The surface this antibody Fv covers is a stretch of exposed strands, with flanking loops and helices, on the sulfurtransferase complex subunit TusB from Alteromonas. Every structure and binding verdict here is computed, and none is measured.

Target: MLINITQAKLDTRQKTLITAALLHNATTSIVFSGDGAYAHVVEQAFLAECVSKSNAESVLHVHVIKEDATARGVTLSQAVNPLDYQGFAALTSTFNQMVTF

Starting design: VH: EVQLVESGGDLVKPGGSLKLSCAASGFTFSDYYMSWVRQTPDKRLEWVATISKGGGSTYYPDSVKGRFTISRDNAKNTLYLQMSSLKSEDSAMYYCARVNFVQGVFFEYWGQGTLVTVSA VL: DIVMTQSPSSLTVTAGEKVTMSCTSSQSFAENKEKSLGITWYQQKPGQPPKVLIYWLFLRASGVPDRFTGSGSGTDFTLTISSVQAEDLAVYYCQNYYDRSWTFGGGTKLELK

Folding the sequences together gives this model.
């Protein structure tokens, strides 16, 4: 499952959906695009908790569109995969299911 | 600096047993999945075993399942591979590897290896 | 089980040339495609253990020169070296992770004339 986050913050409902995705999928990918680049920093405590639960039964990968982060002055963390727009296109073409927040 | 040092490789007869060790340093050992990966004489790479951070879960390919046991001692920062019922096709350089489960799923750091030879 | 097939098995080139090598998986992961995006490329120089070059299809590991690029989709993946240097003499392996299992390609040996 691919989760595309375009908003600067996550509400409780969105965090519950992310947590449920981790429980029910062998692989979950989160990509922060557009204003979602802010959310990767704003929600870093929540994301760190999700990443700490990543394991062989439920793998979590976190991505940020590097152009969107640069345009907004957001500094990328070491635990996040920086994608360009070409990499984003490759990511979206690989998944059968995508949810956008 | 991440360091992984394997030991215990030897010449053994078919049907024999051997225990490999890997001493880890330069990182918090208990925070990482660890694996054994072998390289056969023809230079092919083969994944052998993986163990979870606390040791509660272990994973093996069918080729070694039931014959090999991966284990770890987090107090000693040491990874182990107990091998039994050894066959000639188990002859290889055995590498200890640290797994990255965050940025992908790959073997991020490798030791220098320890050589196992199974020969009559 | 997933089989990773690399081609060619060896290449001989002149320094400064562009090199492309391929890695093909035996199956497109239609229902769980996201599991295949994690293709990793390793470089193994003579007498050394493998070293990660590219992870997550196209991301360079720390210290890897920008002449190394990964690409591909579906079942077909490539590693490209835009201008081969003498220090690039090595065997290159692709690796896939699928459902708690790691699978390597057979390797591509790069030699210089």
């Amino acid at each position: 499952m691919l989760i595309n986050i375009t908003q600067a913050k996550l509400d409780t409902r969105q965090k519950t959906l992310i947590t449920a995705a981790l429980l029910h999928n062998a692989t979950t990918s989160i990509v922060f695009s557009g204003d979602g680049a802010y959310a990767h920093v704003v929600e870093q405590a929540f994301l760190a908790e999700c990443v700490s639960k990543s394991n062989a039964e439920s793998v979590l990968h976190v991505h940020v569109i590097k152009e969107d982060a640069t345009a907004r002055g957001v500094t990328l963390s070491q635990a996040v995969n920086p994608l360009d727009y070409q990499g984003f296109a490759a990511l979206t073409s690989t998944f059968n299911q995508m949810v956008t927040f | 600096e991440v360091q992984l040092v394997e030991s215990g490789g030897d010449l053994v007869k078919p049907g024999g047993s051997l225990k490999l060790s890997c001493a880890a340093s330069g990182f918090t050992f208990s925070d990482y999945y660890m694996s054994w990966v072998r390289q056969t004489p023809d230079k092919r790479l083969e994944w052998v075993a993986t163990i979870s951070k606390g040791g509660g879960s272990t994973y093996y390919p069918d080729s070694v399942k039931g014959r090999f046991t991966i284990s770890r001692d987090n107090a000693k920062n040491t990874l182990y591979l107990q091998m039994s019922s050894l066959k000639s096709e188990d002859s290889a350089m055995y590498y200890c590897a640290r797994v990255n489960f965050v940025q992908g799923v790959f073997f991020e750091y490798w030791g220098q290896g320890t050589l196992v030879t199974v020969s009559a | 089980d997933i089989v990773m097939t690399q081609s060619p098995s060896s290449l001989t080139v002149t320094a400064g040339e562009k090199v492309t090598m391929s890695c093909t998986s035996s199956q497109s992961f239609a229902e769980n495609k996201e599991k295949s995006l994690g293709i990793t490329w390793y470089q193994q120089k003579p007498g050394q253990p493998p070293k990660v070059l590219i992870y997550w299809l196209f991301l360079r590991a720390s210290g890897v020169p920008d002449r190394f690029t990964g690409s591909g989709s579906g079942t077909d993946f490539t590693l490209t070296i835009s201008s081969v240097q003498a220090e690039d003499l090595a065997v290159y392996y692709c690796q896939n992770y699928y459902d708690r299992s790691w699978t390597f390609g057979g390797g591509t040996k790069l030699e210089l004339k």

Binder residues carry HC or LC, numbered sequentially along each chain; unprefixed residues are the target's. At the start, CDR-H3 lies along V59, H61 and N81, CDR-L1 meets T94 and F95, and CDR-L2 covers H63 and L83. Each round modifies the incumbent, the best design so far.

Round 1 combines HC Y59H, HC V105M and LC L59W, and predicted binding is judged far worse. The originals hydrogen-bond to E57, touch V59 and touch N81, respectively. The variant cannot be placed reliably, so the culprit is unclear.

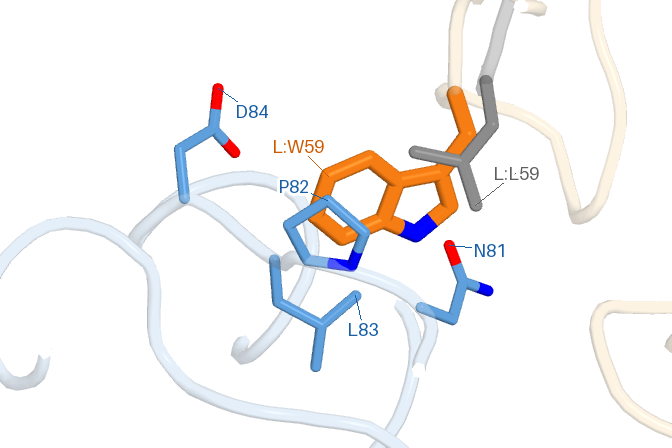
LC L59W near N81 and L83, with the old side chain gray, the new one orange and target residues blue. These views use one predicted model apiece and draw its polar contacts as dashes; the text follows the consensus of the predictions, so the two can differ.

In round 2, HC F101N, HC V105Y and LC L59Y are predicted to hinder binding badly. HC F101 lies against N55, A56 and V59, and asparagine offers much less nonpolar surface, while the tyrosines add bulk by V59 and N81. No dependable pose emerges to check either explanation.

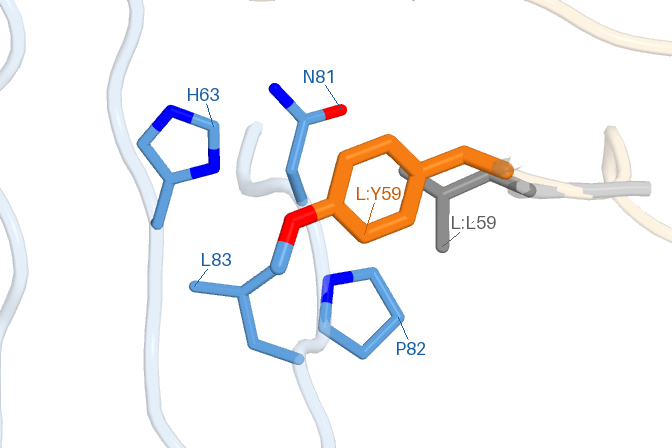
LC L59Y beside H63, N81 and L83.

Here's the deal with round 3, LC E31Q, LC Y55Q and LC R100F: modelled binding is much worse. LC E31 only grazes N96, but LC Y55 rests on N81 and LC R100 forms a salt bridge with E57. Phenylalanine cannot pair with that charge, a plausible cost, though the new geometry is uncertain.

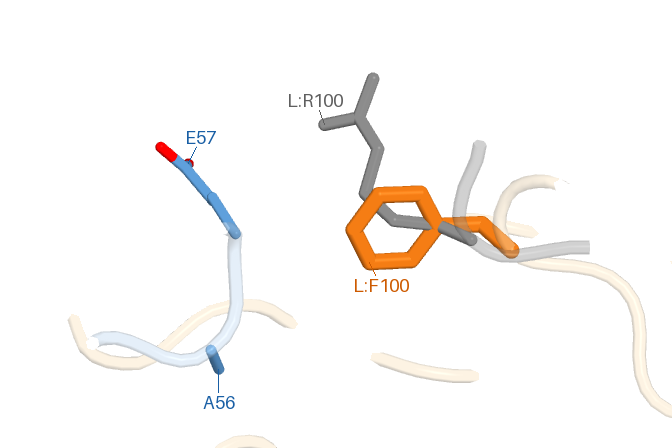
LC R100F next to A56 and E57.

For round 4, HC G104Y with LC F58T, the computed effect is unfavorable. HC G104 hydrogen-bonds to H61 through its backbone, and LC F58 covers L83 and G87. Replacing glycine may strain the loop, and threonine has less reach, but the model settles on no arrangement.

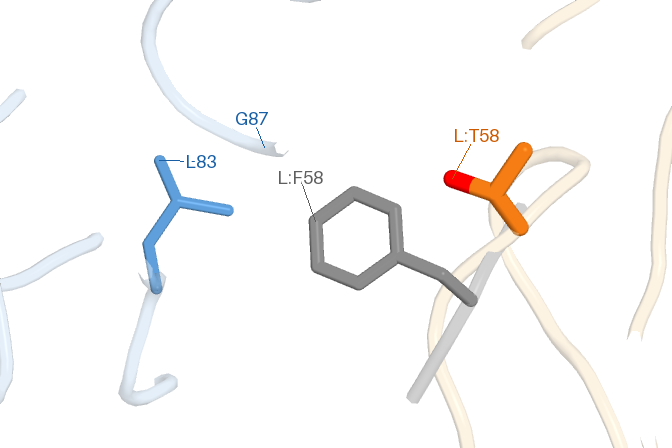
LC F58T with L83 and G87.

Round 5's HC G104Q and LC L37Y are expected to leave the binder less able to bind. The same glycine goes, along with a leucine nestled against T94 and F95. Crowding is possible at either site, and again the pose is unresolved.

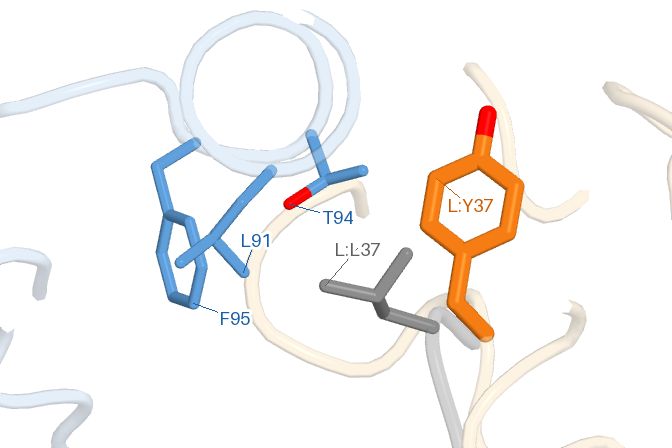
LC L37Y alongside L91, T94 and F95.

Round 6 pairs HC F101I with LC W56S, and predicted binding comes out far better. HC I101 keeps N55, gives up A56 and V59, and gains a backbone hydrogen bond to H61. LC S56 abandons the tryptophan's contacts with H61, H63 and L91. Meanwhile HC Y33 settles against A56, and LC E34 bonds backbone to backbone with T94. Perhaps shedding bulky rings lets the loops seat better. Both swaps enter the incumbent.

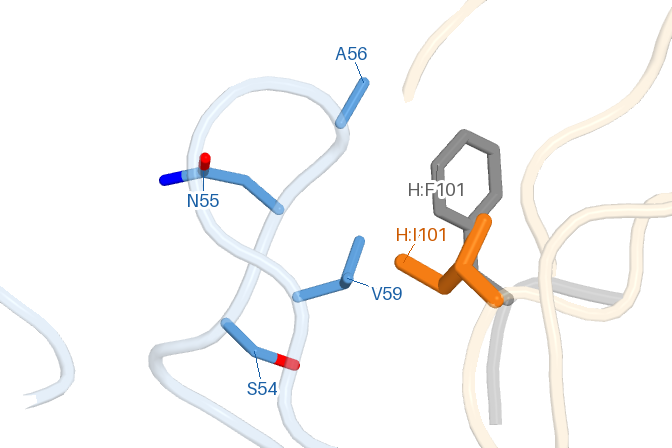
HC F101I by N55, A56 and V59.

In round 7, HC I101M, LC L37W and LC Y97W are predicted to hurt binding severely. They replace the isoleucine at N55, the leucine at T94 and F95, and a tyrosine bonded to the A56 backbone. All are longer or larger and may not fit, but there is no trustworthy complex to inspect.

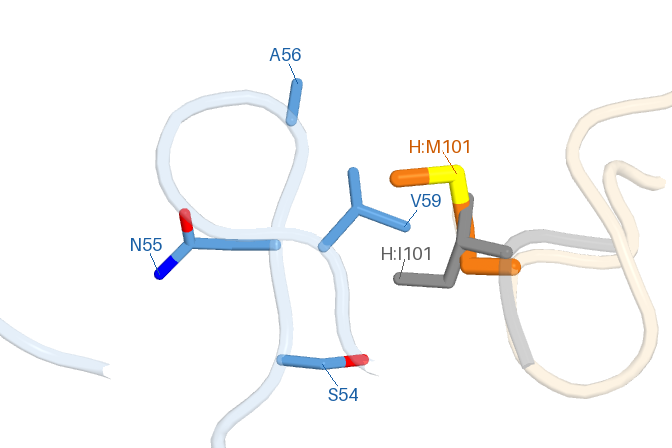
HC I101M near S54, N55 and A56.

With round 8's HC I101V and LC G38Y, the model says the Fv binds better. HC V101 stays on N55, and its backbone bond moves from H61 to S54. Where glycine made no steady contact, LC Y38 lies against T27, V59 and H61 and hydrogen-bonds to T27 and H61. A ring with a hydroxyl suits this partly polar patch.

HC Q103 also shifts from N81 to H61 and pairs with the L60 backbone, HC G104 releases H61, and HC K53 reaches the S52 backbone. Both swaps carry forward and share the credit.

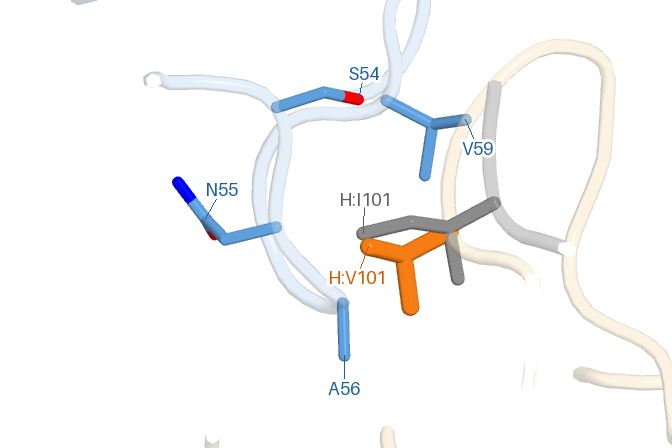
HC I101V with S54, N55 and V59.

The computed effect of round 9, LC L37F plus LC S56R, is strongly unfavorable. LC L37 now sits among H61, L91, T94 and F95, while LC S56 just brushes H61. Enlarging both may overfill the area, although the variant has no reliable placement.

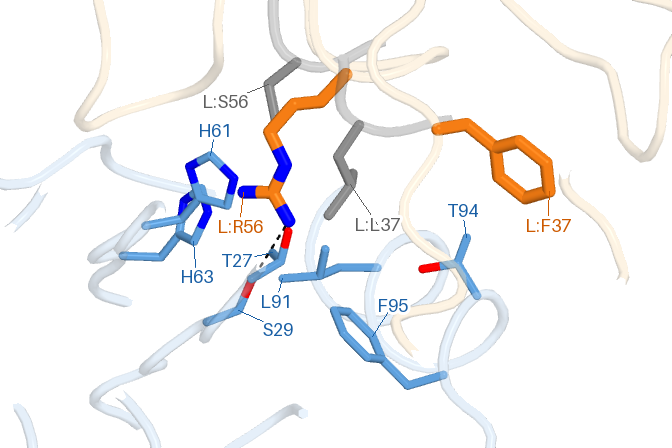
LC L37F and LC S56R around H61, H63, L91 and F95.

Round 10's HC K53R and LC L57W are expected to leave binding about the same. Arginine bonds to the backbone of S54 rather than S52. Tryptophan turns a marginal T94 contact into packing against A90 and T94, but LC E34 loses T27, LC L37 loses T94 and LC F58 loses L91. The changes seem to cancel, and the incumbent stays.

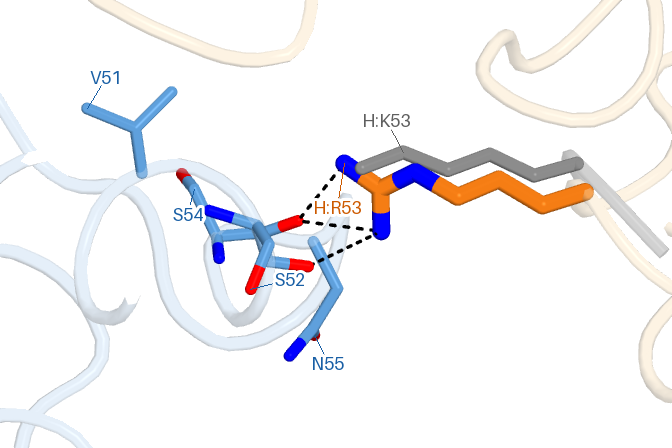
HC K53R beside S52 and S54.

Round 11 brings HC Q103N, LC K35R and LC L59F, and predicted binding is judged better. The shorter HC N103 preserves hydrogen bonds to the L60 and V62 backbones while trading packing at H61 and V62 for N81. LC F59 extends the leucine's N81 contact to H63 and L83, a span suited to a flat ring. LC Y55 gains packing against N81, and LC F58 leaves L91. Neither residue at LC 35 makes steady contact. All three swaps are kept, with no individual effect isolated.

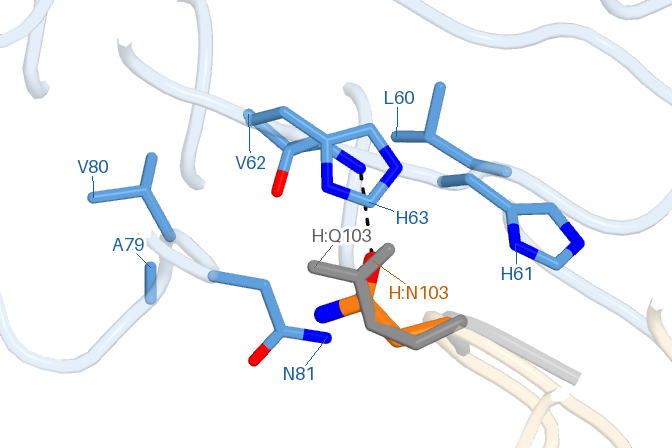
HC Q103N along L60, V62 and N81.

In round 12, HC V105P and LC F59M are predicted to hinder binding greatly. Proline still touches V59, while methionine keeps N81 and exchanges H63 and L83 for P82. New hydrogen bonds form to H61 and N81, but HC K53 and HC V101 lose theirs to S54, and LC L37 leaves H61. Proline may distort CDR-H3, or the missing ring may matter more.

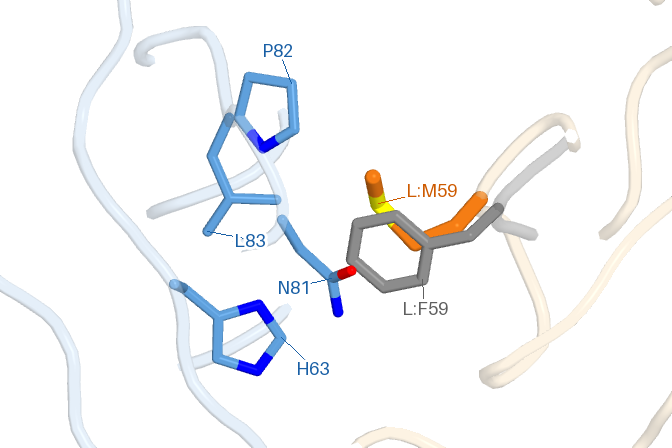
LC F59M among H63, N81, P82 and L83.

Round 13 restores two starting residues with HC V101F and LC F59L, and the modelled complex binds worse. HC F101 keeps S54 and N55 and adds A56, while LC L59 retains only N81. Hydrogen bonds disappear from HC Y33 to A56, HC K53 to S54 and HC Y59 to E57, suggesting that the larger ring displaces its neighbors.

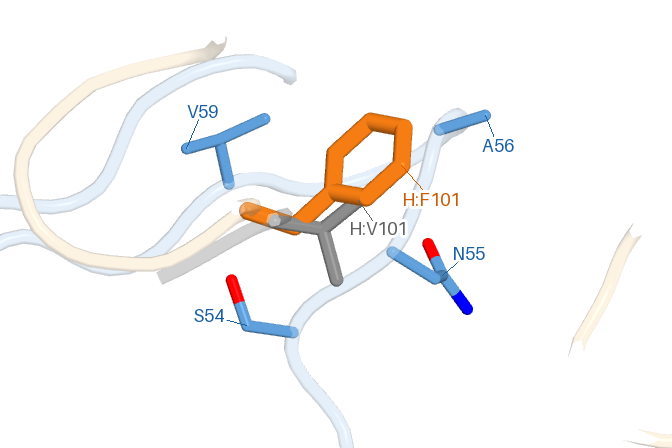
HC V101F against S54, N55 and A56.

For round 14, HC K53T, HC V105F and LC K33Y, the predicted effect is very unfavorable. Threonine loses the lysine's bonds to the S52 and S54 backbones, probably for lack of reach. HC F105 adds A56 to its V59 contact, and LC Y33 touches T94 as lysine did. HC Y59 loses its E57 bond, HC V102 leaves V51 and LC Y97 leaves A56.

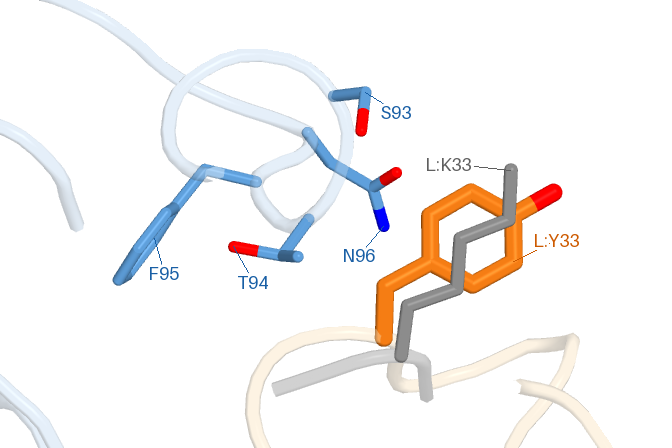
LC K33Y near T94 and F95.

Round 15's HC Y59V, LC Y38R and LC F59A are expected to weaken binding. Valine cannot hydrogen-bond to E57, and alanine loses H63 and L83, hardly reaching N81. LC R38 keeps the T27 and H61 bonds and adds one to the A26 backbone, but packs only against V59. HC Y33 and HC K53 also lose their bonds to the target backbone. Small gains elsewhere apparently fail to compensate.

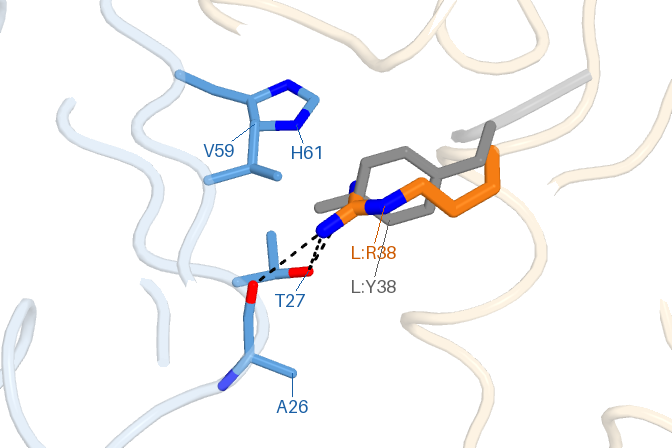
LC Y38R with A26, T27, V59 and H61.

Round 16 tries HC N103Q, LC Y38A and LC Y97R, and predicted binding is judged far worse. HC Q103 bonds to H61 and N81 instead of L60 and V62. LC A38 loses all the tyrosine's contacts, while LC R97 keeps A56 and adds a salt bridge to E57. Since glutamine served in earlier incumbents, I suspect the missing LC Y38 most, though this round cannot isolate it.

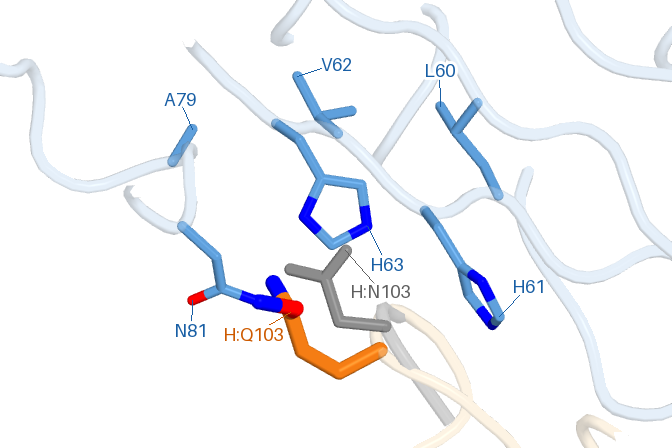
HC N103Q beside L60, H61, V62 and N81.

In round 17, HC V101F with HC N103I is predicted to damage binding heavily. The ring adds A56 and V59 contacts, yet HC Y33 and HC K53 again lose their bonds to A56 and S54. Isoleucine, with no polar side chain, only skims H61, and the L60, V62 and N81 contacts vanish. LC Y38 loses its H61 bond too.

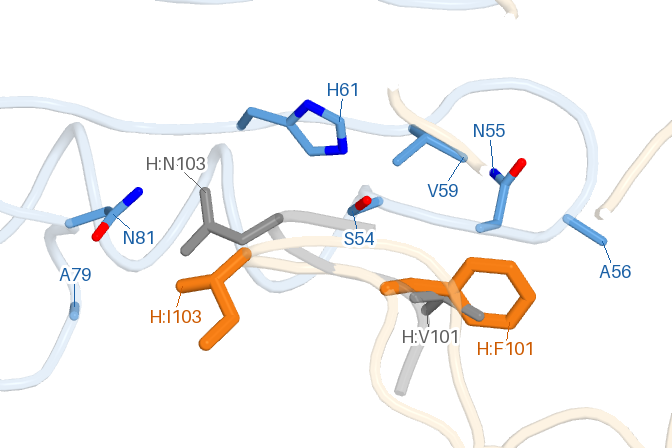
HC V101F and HC N103I near N55, V59, H61 and N81.

As for round 18, LC F58Y and LC Y97F, modelled binding is about the same. LC 58 goes from grazing L83 to no steady contact. LC F97 still rests on A56 without the hydrogen bond, so that hydroxyl looks dispensable. Packing from LC L37 to L91 and LC R100 to E57 also lapses. Neither swap is kept.

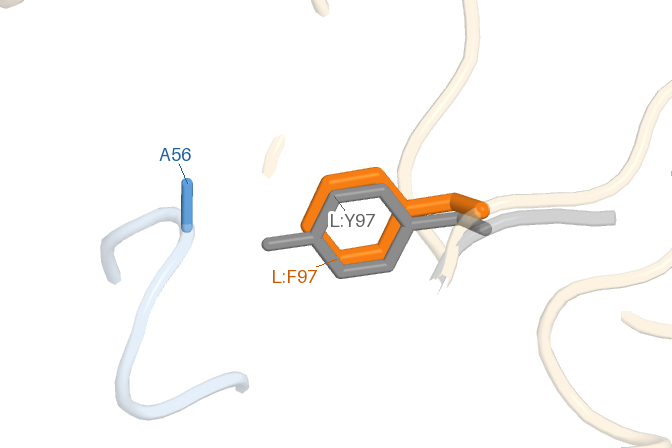
LC Y97F next to A56.

The best design is the round 11 incumbent, carrying HC F101V, HC Q103N, LC K35R, LC G38Y, LC W56S and LC L59F. Its interface is confidently modelled, and its predicted binding is far better than the start's.

Final design: VH: EVQLVESGGDLVKPGGSLKLSCAASGFTFSDYYMSWVRQTPDKRLEWVATISKGGGSTYYPDSVKGRFTISRDNAKNTLYLQMSSLKSEDSAMYYCARVNVVNGVFFEYWGQGTLVTVSA VL: DIVMTQSPSSLTVTAGEKVTMSCTSSQSFAENKERSLYITWYQQKPGQPPKVLIYSLFFRASGVPDRFTGSGSGTDFTLTISSVQAEDLAVYYCQNYYDRSWTFGGGTKLELK

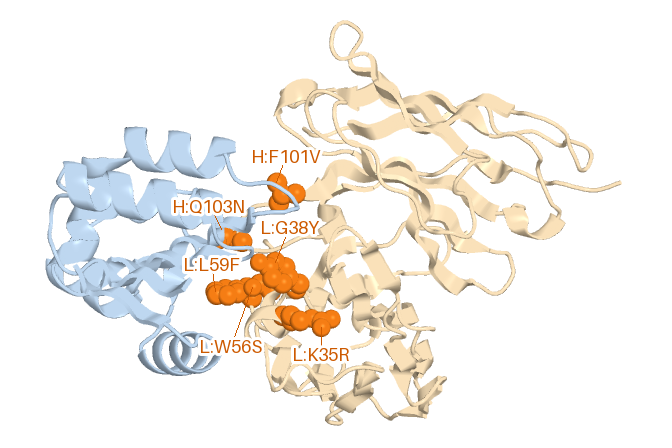
The final complex, with the target pale blue, the binder pale orange and side chains that differ from the start as orange spheres.

So what does this target want? With the caveat that swaps always came in groups, the predictions favor a compact, branched residue at HC 101 beside N55, and a short amide at HC 103 along the L60 to V62 backbone. They favor tyrosine at LC 38 across T27, V59 and H61, phenylalanine at LC 59 over H63, N81 and L83, and a small side chain at LC 56. The S52 to E57 stretch is best served by hydrogen-bond donors at HC Y33, HC K53 and HC Y59, with a positive charge at LC 100.

The predictions also favor keeping HC G104, HC V105 and LC L37, since every variant replacing them fares worse. Avoid aromatic bulk at HC 101, HC 105 and LC 37, and be wary of stripping the rings from LC 38 and LC 59. In these models, extra contact tends not to pay when neighboring hydrogen bonds are lost.